A surface that mixes acidic side chains with aromatic rings poses an awkward chemical problem. Carboxylates are costly to strip of water unless they find polar partners, while rings tend to favor close nonpolar company. This site on a polyketide cyclase from Actinomycetes presented both to a 63-residue minibinder. Every structure and outcome here came from a model's prediction, not from an experiment.

The target sequence: MSADVTATGRREIRDGVAHVVLERTFAAPIDAVWAAITEPSRLERWIGTWAGDPADGVVEFRMTAEGEDVESERFSILECDPPRRLVVESASPGGDGVDDVWRLELDLAETDGTTTLTFAQGLPRPDSAENVGPGWEYYLDRLVAAEAGRGVAGVEWDAYHPALASSYEAMFRD

The starting binder: MLSEEERNRLMKELVYEIYALEREKKRKNGSAEYFPPRVARAFQSGDIEALARLVRKIEKEIQ

Computed backbone of the complex, before any changes:
């Protein structure tokens, strides 16, 4: 039963670039949420895993949630301030000859045993929001489910697209 | 030569077809794969061929 998913994200302009911003809360201490977004085995519960040595400033990430044919991507670690802030970036050649950049900013803050994650991704092409927004709604709901001990099977992509696509398109049209 | 607007419309159509085919695959085969980031990356980069390849891949999996 997934008919009631609604858009939770918002548009923010940062340094002249539109960003999709989403928040989720956890009844958990900040260190537990930090582990869920940074440790390879914890991350794999909801999105994927990584290998390599973070001290090198780069890791190899695989989105194992998408199945066995997933290629490794290099993610540069631009900021890492445990347990509060992680900024990572992947850049690759785009189909039109322009680099495809995914810069992801994650911030954690804890108050009274509740941790809030704020996720932001810059969208140099704002029309990408109709796909990026629902995608992160889906994956962040998987994170919440995994950390609640429910597993991720109950989070179904069919509830997010096309249901949320028009909301994100409208949000970023201007 | 496709205008930017025509190109964007074609990409949207391919995304919607990808997910419609995944829903059909789920009905017929009992399960489906999820490609949200792969689809989002192809759309953001303007890579129509990547989207078309996904359509073809899913079609083969249903049959």
């Amino acid at each position: 039963m997934s008919a009631d998913v609604t858009a939770t994200g918002r548009r923010e302009i940062r340094d002249g670039v539109a960003h999709v911003v989403l928040e989720r809360t956890f009844a958990a201490p900040i260190d537990a949420v930090w582990a869920a977004i940074t440790e390879p085995s914890r991350l794999e519960r909801w999105i994927g895993t990584w290998a390599g040595d973070p001290a090198d400033g780069v890791v190899e990430f695989r989105m194992t949630a998408e199945g066995e044919d997933v290629e490794s991507e290099r993610f540069s670690i631009l900021e890492c301030d445990p347990p509060r802030r992680l900024v990572v970036e992947s850049a690759s050649p785009g189909g039109d000859g322009v680099d495809d950049v995914w810069r992801l900013e994650l911030d954690l803050a804890e108050t009274d045993g509740t941790t809030t994650l704020t996720f932001a991704q810059g969208l140099p092409r704002p029309d990408s929001a109709e796909n990026v927004g629902p995608g992160w709604e889906y994956y962040l709901d998987r994170l919440v489910a995994a950390e609640a001990g429910r597993g991720v099977a109950g989070v179904e992509w069919d509830a997010y697209h096309p249901a949320l696509a028009s909301s994100y398109e409208a949000m970023f049209r201007d | 030569m496709l205008s930017e607007e025509e190109r964007n419309r074609l990409m949207k159509e391919l995304v919607y077809e990808i997910y419609a085919l995944e829903r059909e695959k789920k009905r017929k085969n009992g399960s489906a794969e999820y490609f949200p980031p792969r689809v989002a990356r192809a759309f953001q980069s303007g890579d129509i061929e990547a989207l078309a390849r996904l359509v073809r891949k899913i079609e083969k999996e249903i049959q």

The binder's first helix ran past the target's Glu130, Trp157 and His161. A loop led into its second helix, which lay against the target's Trp102 and Tyr139, with Glu66, Glu73 and Asp100 nearby. Each variant was built on the best design so far, called the template.

The V15A, R41G, Q44M variant was predicted to lose much of its affinity. The binder's Val15 had only grazed the target, but Arg41 had formed salt bridges with the target's Glu73 and Asp100, and Gln44 had hydrogen-bonded to Asp100 and the Val101 backbone. No reliable bound structure emerged. Losing those polar groups, or putting flexible glycine in a helix, could have been responsible.

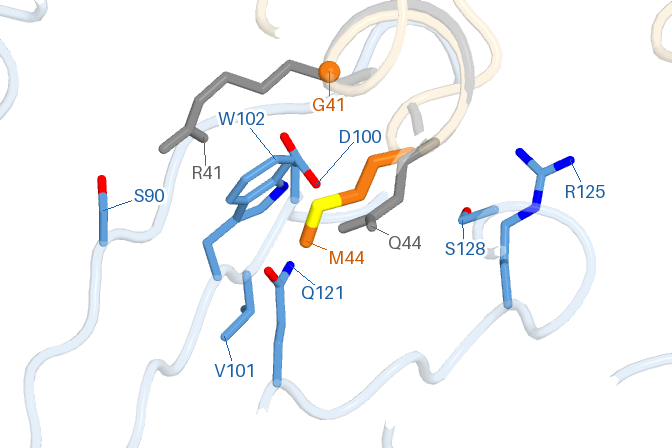
Q44M and R41G are laid onto the template's pose near target Asp100 and Trp102, with old side chains gray, new ones orange and target residues blue. The close-ups each come from a single predicted structure, whose polar contacts are dashed; the discussion ignores those that don't recur across predictions.

When the binder underwent Y16R, Y19F and F43Y, its complex was expected to form far less readily. The two tyrosines had covered the target's Trp157, His161 and Pro162 between them, while Phe43 had rested against target Asp127, Ser128 and Asn131. With both helices altered and no trustworthy placement, no single mutation could be blamed.

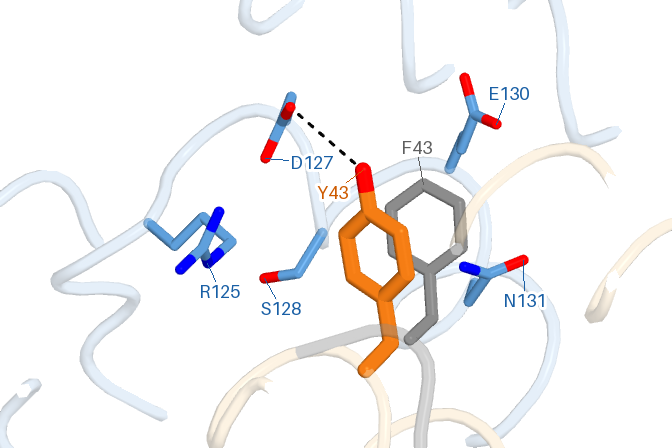
F43Y is shown beside target Asp127, Ser128 and Asn131.

With P36L, predicted binding went down sharply. The binder's Pro36 had sat at the start of the second helix, against the target's Tyr138 and Trp157, and the leucine version could not be placed with confidence. Proline is compact and restricts its own backbone, so leucine may have spoiled either the fit or the local shape.

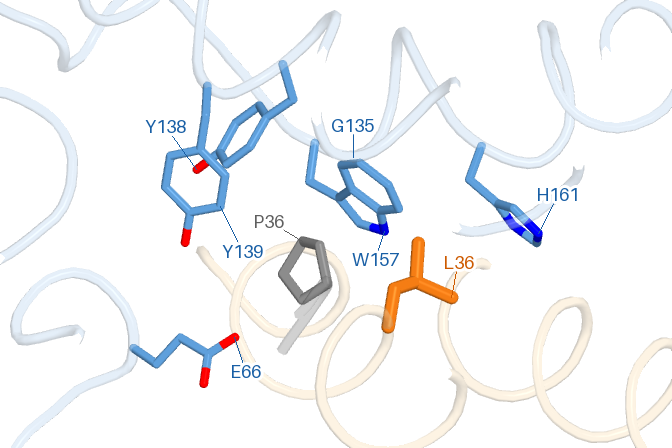
P36L is overlaid on the template's pose near target Tyr138, Tyr139 and Trp157.

The K12R variant's modelled grip was about as tight as before. On the first helix, the binder's Lys12 had paired with the target's Glu130 and Glu169. Arginine kept only Glu130, and binder Arg41 lost its bridge to target Asp100. Preserving the charge brought no clear advantage, so lysine stayed.

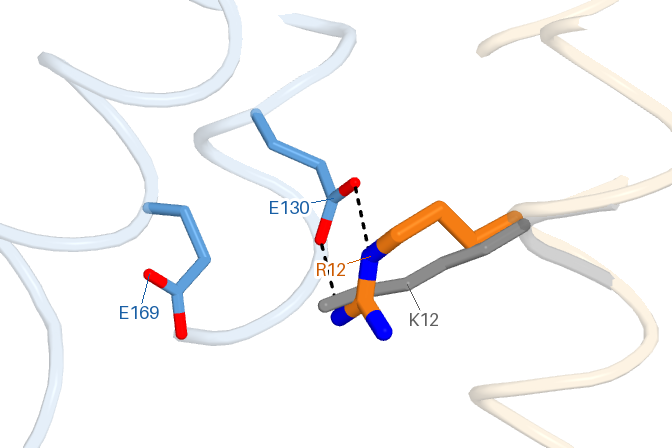
K12R appears with target Glu130 and Glu169.

The Y34G, S45D, D47I variant suffered a large loss of predicted affinity, and its bound position was uncertain. The binder's loop residue Tyr34 had leaned on target Trp157, Ser45 had nestled against target Gly94 and Asp100, and Asp47 had lacked a steady partner. Removing a ring and placing a negative charge beside Asp100 were both plausible costs.

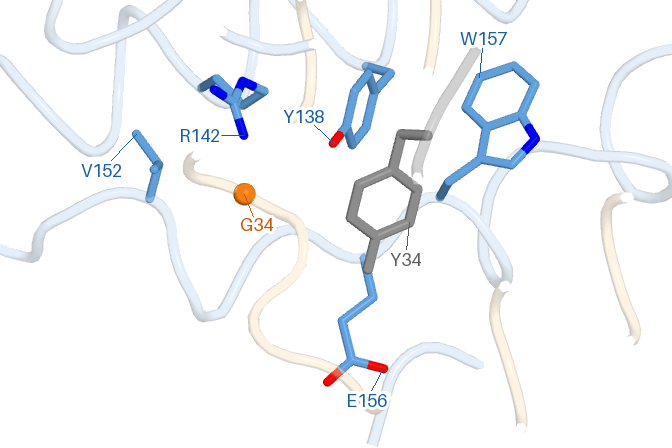
Y34G is superimposed on the template's pose near target Glu156 and Trp157.

After R41L alone, the complex was predicted to form far less readily, with no dependable bound structure. The binder's Arg41 had lain against target Trp102 while its charged tip reached Glu73 and Asp100. Leucine could offer only nonpolar contact. This particular template may have relied on the salt bridges, or leucine's shape may have fitted poorly.

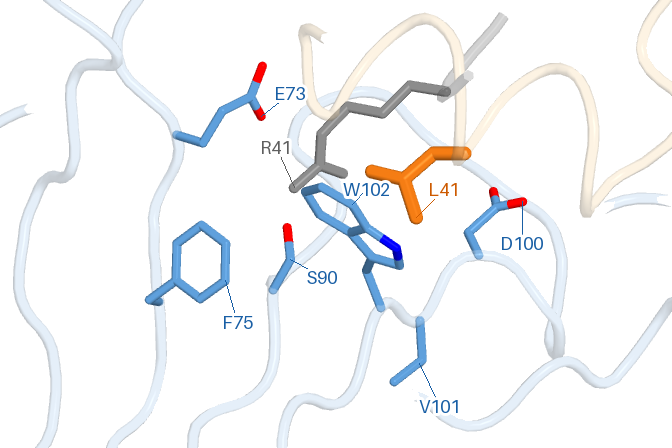
R41L is shown among target Glu73, Asp100 and Trp102.

With F35V, predicted binding went up greatly. The binder's Phe35, in the loop just before the second helix, had only brushed the target's Glu66, whereas valine settled against it. Binder Tyr34 also gained contact with target Asp158, although Arg41 lost its bridge to Asp100. Removing a bulky, little-used ring perhaps let the loop seat better. This variant became the template.

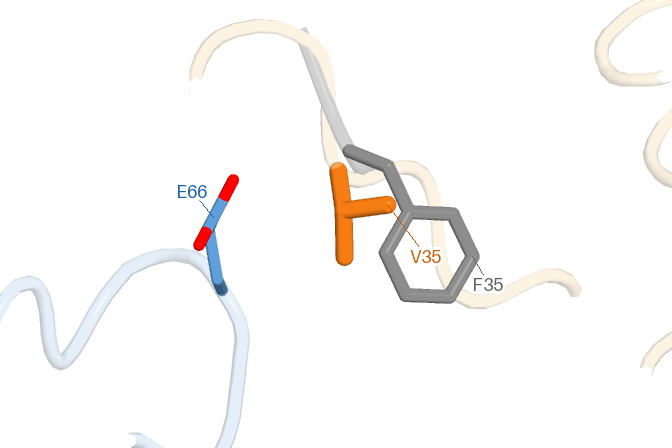
F35V appears next to target Glu66.

The Q44Y variant's computed grip was far looser. On the second helix, the binder's Gln44 had hydrogen-bonded to target Asp100 while fitting against Trp102 and Ser128. Tyrosine yielded no convincing placement, and its rigid ring was probably too large for that partly polar space.

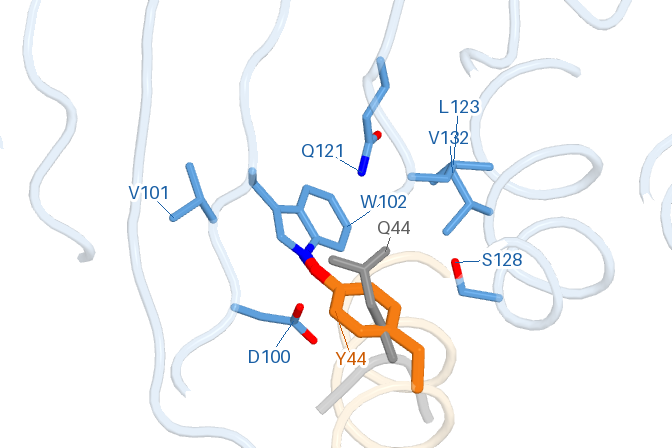
Q44Y is shown with target Asp100, Trp102 and Ser128.

The Y19Q variant was expected to lose a great deal of affinity. The binder's Tyr19 had pressed from the first helix onto the target's Trp157 and His161, and with glutamine the complex was poorly defined. A flexible amide seemed a weak substitute for a broad aromatic face against those rings.

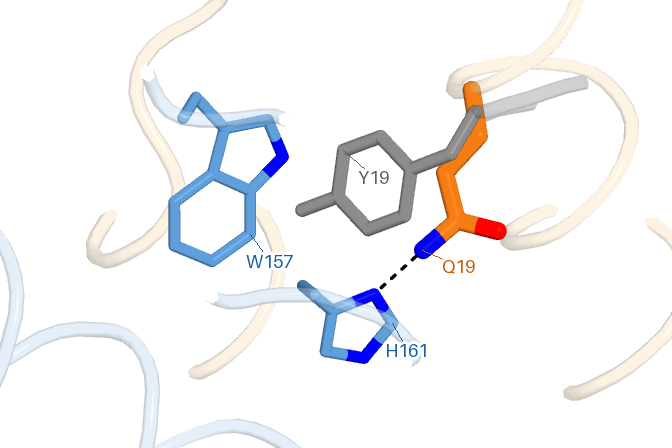
Y19Q appears beside target Trp157 and His161.

When the binder underwent R38Y, the modelled complex formed far less readily. The binder's Arg38, early in the second helix, had held target Glu66 through both a backbone hydrogen bond and a salt bridge. No reliable arrangement was found for tyrosine, whose bulky, neutral ring may have suited this acidic neighborhood less well than a flexible cation.

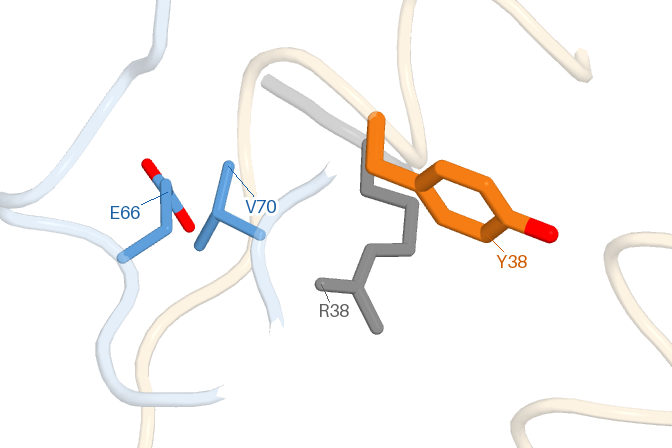
R38Y is shown near target Glu66 and Val70.

With A32V, E33D and P37M together, predicted binding rose substantially. In the binder's loop, position 32 still had no steady partner, while Asp33 newly touched target Gly67. Pro37 had contacted the target's Met63, Glu66 and Tyr139. Methionine kept Met63 and Tyr139 and reached on to Trp102, Gly135 and Trp136. Its backbone also hydrogen-bonded to Glu66, plausibly using the amide hydrogen that proline lacks.

Nearby, binder Tyr34 gained a hydrogen bond to target Glu156, while binder Arg38 lost its salt bridge. Filling the aromatic pocket was an attractive explanation for the gain, but P37M was not tested alone. All three mutations entered the template.

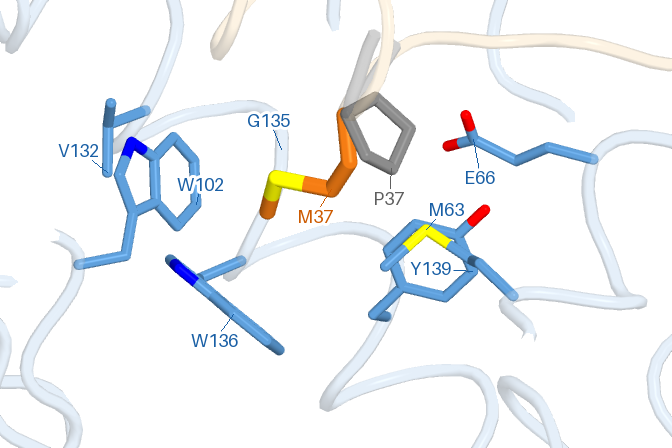
P37M appears among target Met63, Glu66, Trp102, Trp136 and Tyr139.

The M37R variant's predicted grip was neither clearly tighter nor looser. Arginine kept the contacts with target Met63 and Trp102 and the backbone bond to Glu66. It gave up Gly135, Trp136 and Tyr139 but formed a salt bridge with Glu73, which may have offset the lost packing. The template kept methionine.

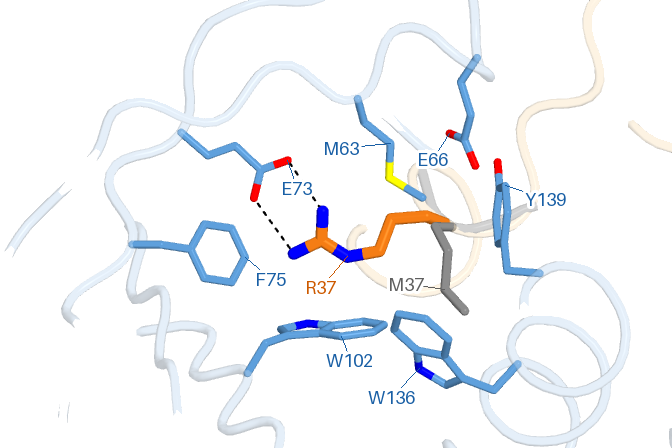
M37R is shown with target Met63, Glu73 and Trp102.

The Y16H, R41L, Q44L variant lost much of its computed affinity. The binder's His16 no longer held the target's His161 and Pro162. Leu41 still touched target Trp102 but could not pair with Glu73, and Leu44 retained only Ser128, losing glutamine's hydrogen bonds. Contacts thinned along both helices, so the cost may have been shared.

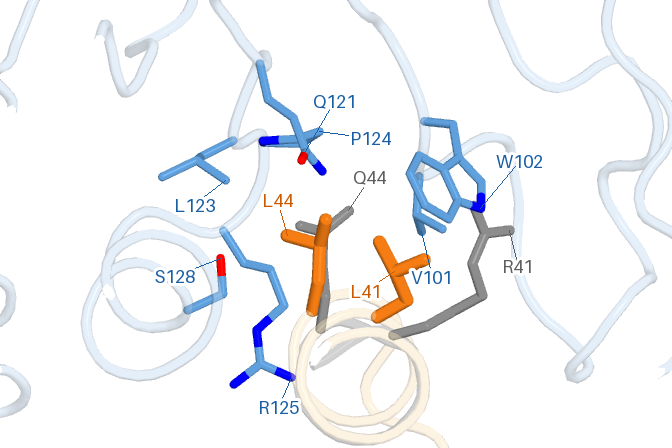
Q44L and R41L appear near target Trp102, Arg125 and Ser128.

After Y19F, the complex was expected to form about as readily as before. Phenylalanine covered the target's Trp157 and His161 just as tyrosine had. Set beside the glutamine result, this suggested that the ring mattered at binder position 19 and the hydroxyl was dispensable. The template was unchanged.

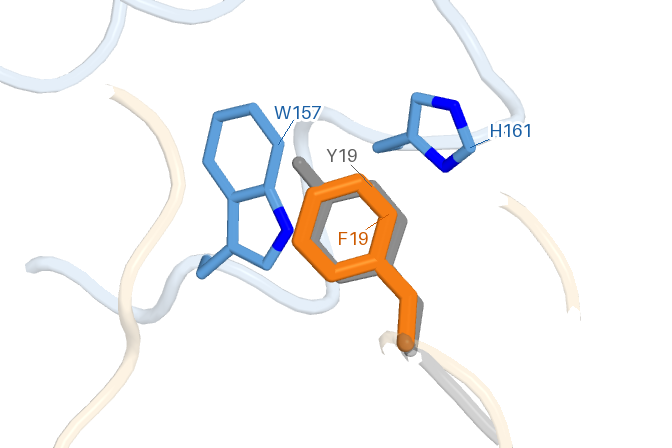
Y19F is shown beside target Trp157 and His161.

With R41I, predicted binding roughly stayed put. Isoleucine kept contact with target Trp102 and lost the Glu73 bridge, while binder Arg38 picked up a bridge to target Asp69. Charge at position 41 was therefore not essential here, though arginine was retained. The contrast with R41L could have reflected side-chain shape or the extra support of the newer template.

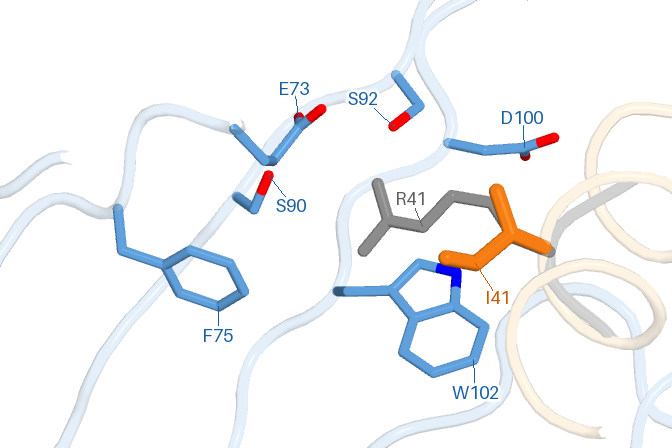
R41I appears with target Glu73, Phe75 and Trp102.

The V15R, Y34R, V35K variant's modelled grip was much looser. The binder's Arg15 gained a hydrogen bond to target Asn131, Lys35 still touched Glu66, and Arg34 stayed on Trp157 while trading Glu156 for a salt bridge with Asp158. Elsewhere, binder Lys12 lost its bridge to target Glu130, and Tyr16 and Phe43 lost some packing. The new polar pairings may have come at the expense of the overall fit.

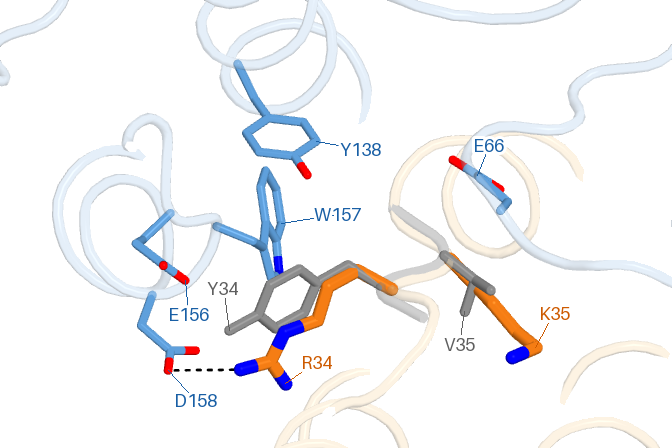
Y34R and V35K are shown near target Glu66, Glu156, Trp157 and Asp158.

The R23K, V35K, Q44S variant was predicted to keep about the template's affinity, and was not carried forward. The binder's Lys23 only skimmed target Asp158, where arginine had rested, and Lys35 maintained contact with Glu66. Ser44 hydrogen-bonded to the target's Asp100, Trp102 and Ser128, so a small polar residue apparently could stand in for glutamine. The tolerance of V35K here also pointed toward V15R or Y34R in the preceding loss.

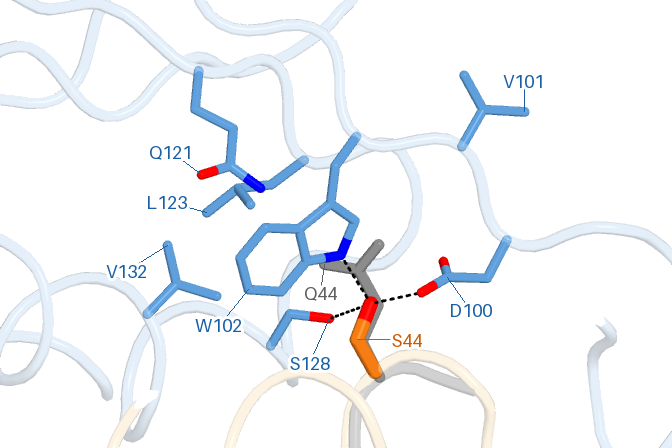
Q44S appears among target Asp100, Trp102 and Ser128.

When K12R was made in this newer template, the computed complex formed about as readily. Arginine again paired with target Glu130 but not Glu169, and the binder's Glu4 came close to the like-charged target Asp127. The two basic residues seemed largely interchangeable, and lysine remained.

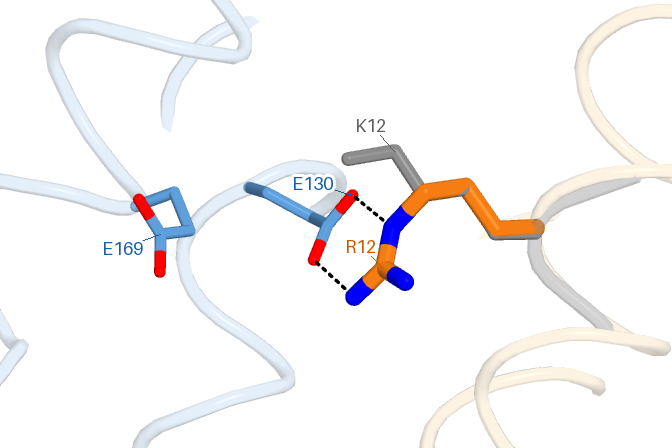
K12R is shown near target Glu130 and Glu169.

With K12Y, V35S and M37F, predicted binding held about level, leaving the template in place. The binder's Tyr12 replaced lysine's salt bridges with a hydrogen bond to target Glu130, and Ser35 stayed against Glu66. Phe37 preserved methionine's contacts and added target Val132, while binder Ala40 lost Val132, and Asn8 and Phe43 let go of target Asp127. Gains and losses may have cancelled.

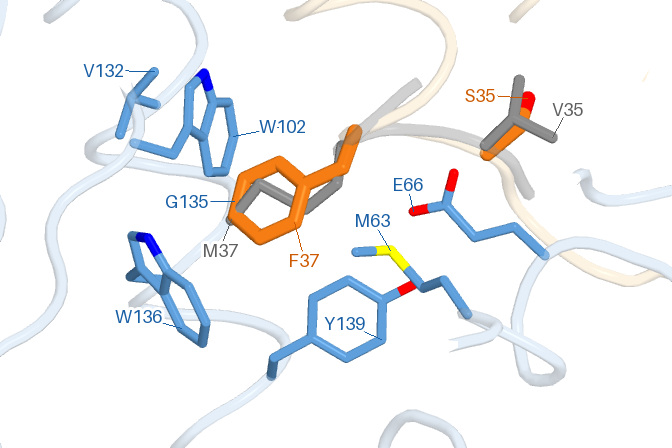
M37F and V35S appear with target Glu66, Trp102, Val132 and Trp136.

The best design overall carried A32V, E33D, F35V and P37M, and was predicted to bind far better than the starting binder.

Its sequence: MLSEEERNRLMKELVYEIYALEREKKRKNGSVDYVPMRVARAFQSGDIEALARLVRKIEKEIQ

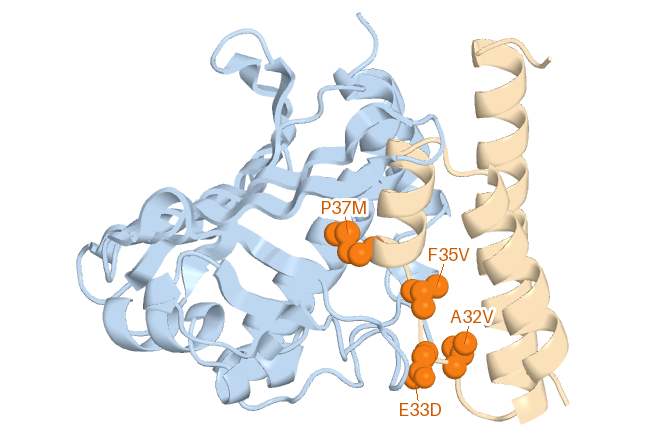
The whole final complex shows the target in pale blue and the binder in pale orange, with the A32V, E33D, F35V and P37M side chains as orange spheres.

The predictions favored a binder whose second helix fitted closely among the target's aromatic residues. That meant proline at binder position 36, against target Tyr138 and Trp157, and a side chain at 37 long enough to reach target Trp102. Methionine served there, with arginine comparable and phenylalanine tolerated alongside other mutations. Position 44 appeared to need a modestly sized hydrogen-bonding group for target Asp100, and position 38 did better with arginine than tyrosine beside Glu66. Arginine was the safest choice at 41, although isoleucine sufficed in the final template.

Beyond that helix, the predictions favored an aromatic ring at binder position 19, against target Trp157 and His161, and valine over phenylalanine at 35. Position 12 accepted several partners for target Glu130. The binder's Tyr16, Tyr34 and Phe43 looked worth keeping, though they were changed only in combinations. The clearest things to avoid were leucine at 36 or 41, tyrosine at 38 or 44, and losing the ring at 19. Despite the site's many acids, extra positive charge alone did not improve predicted binding.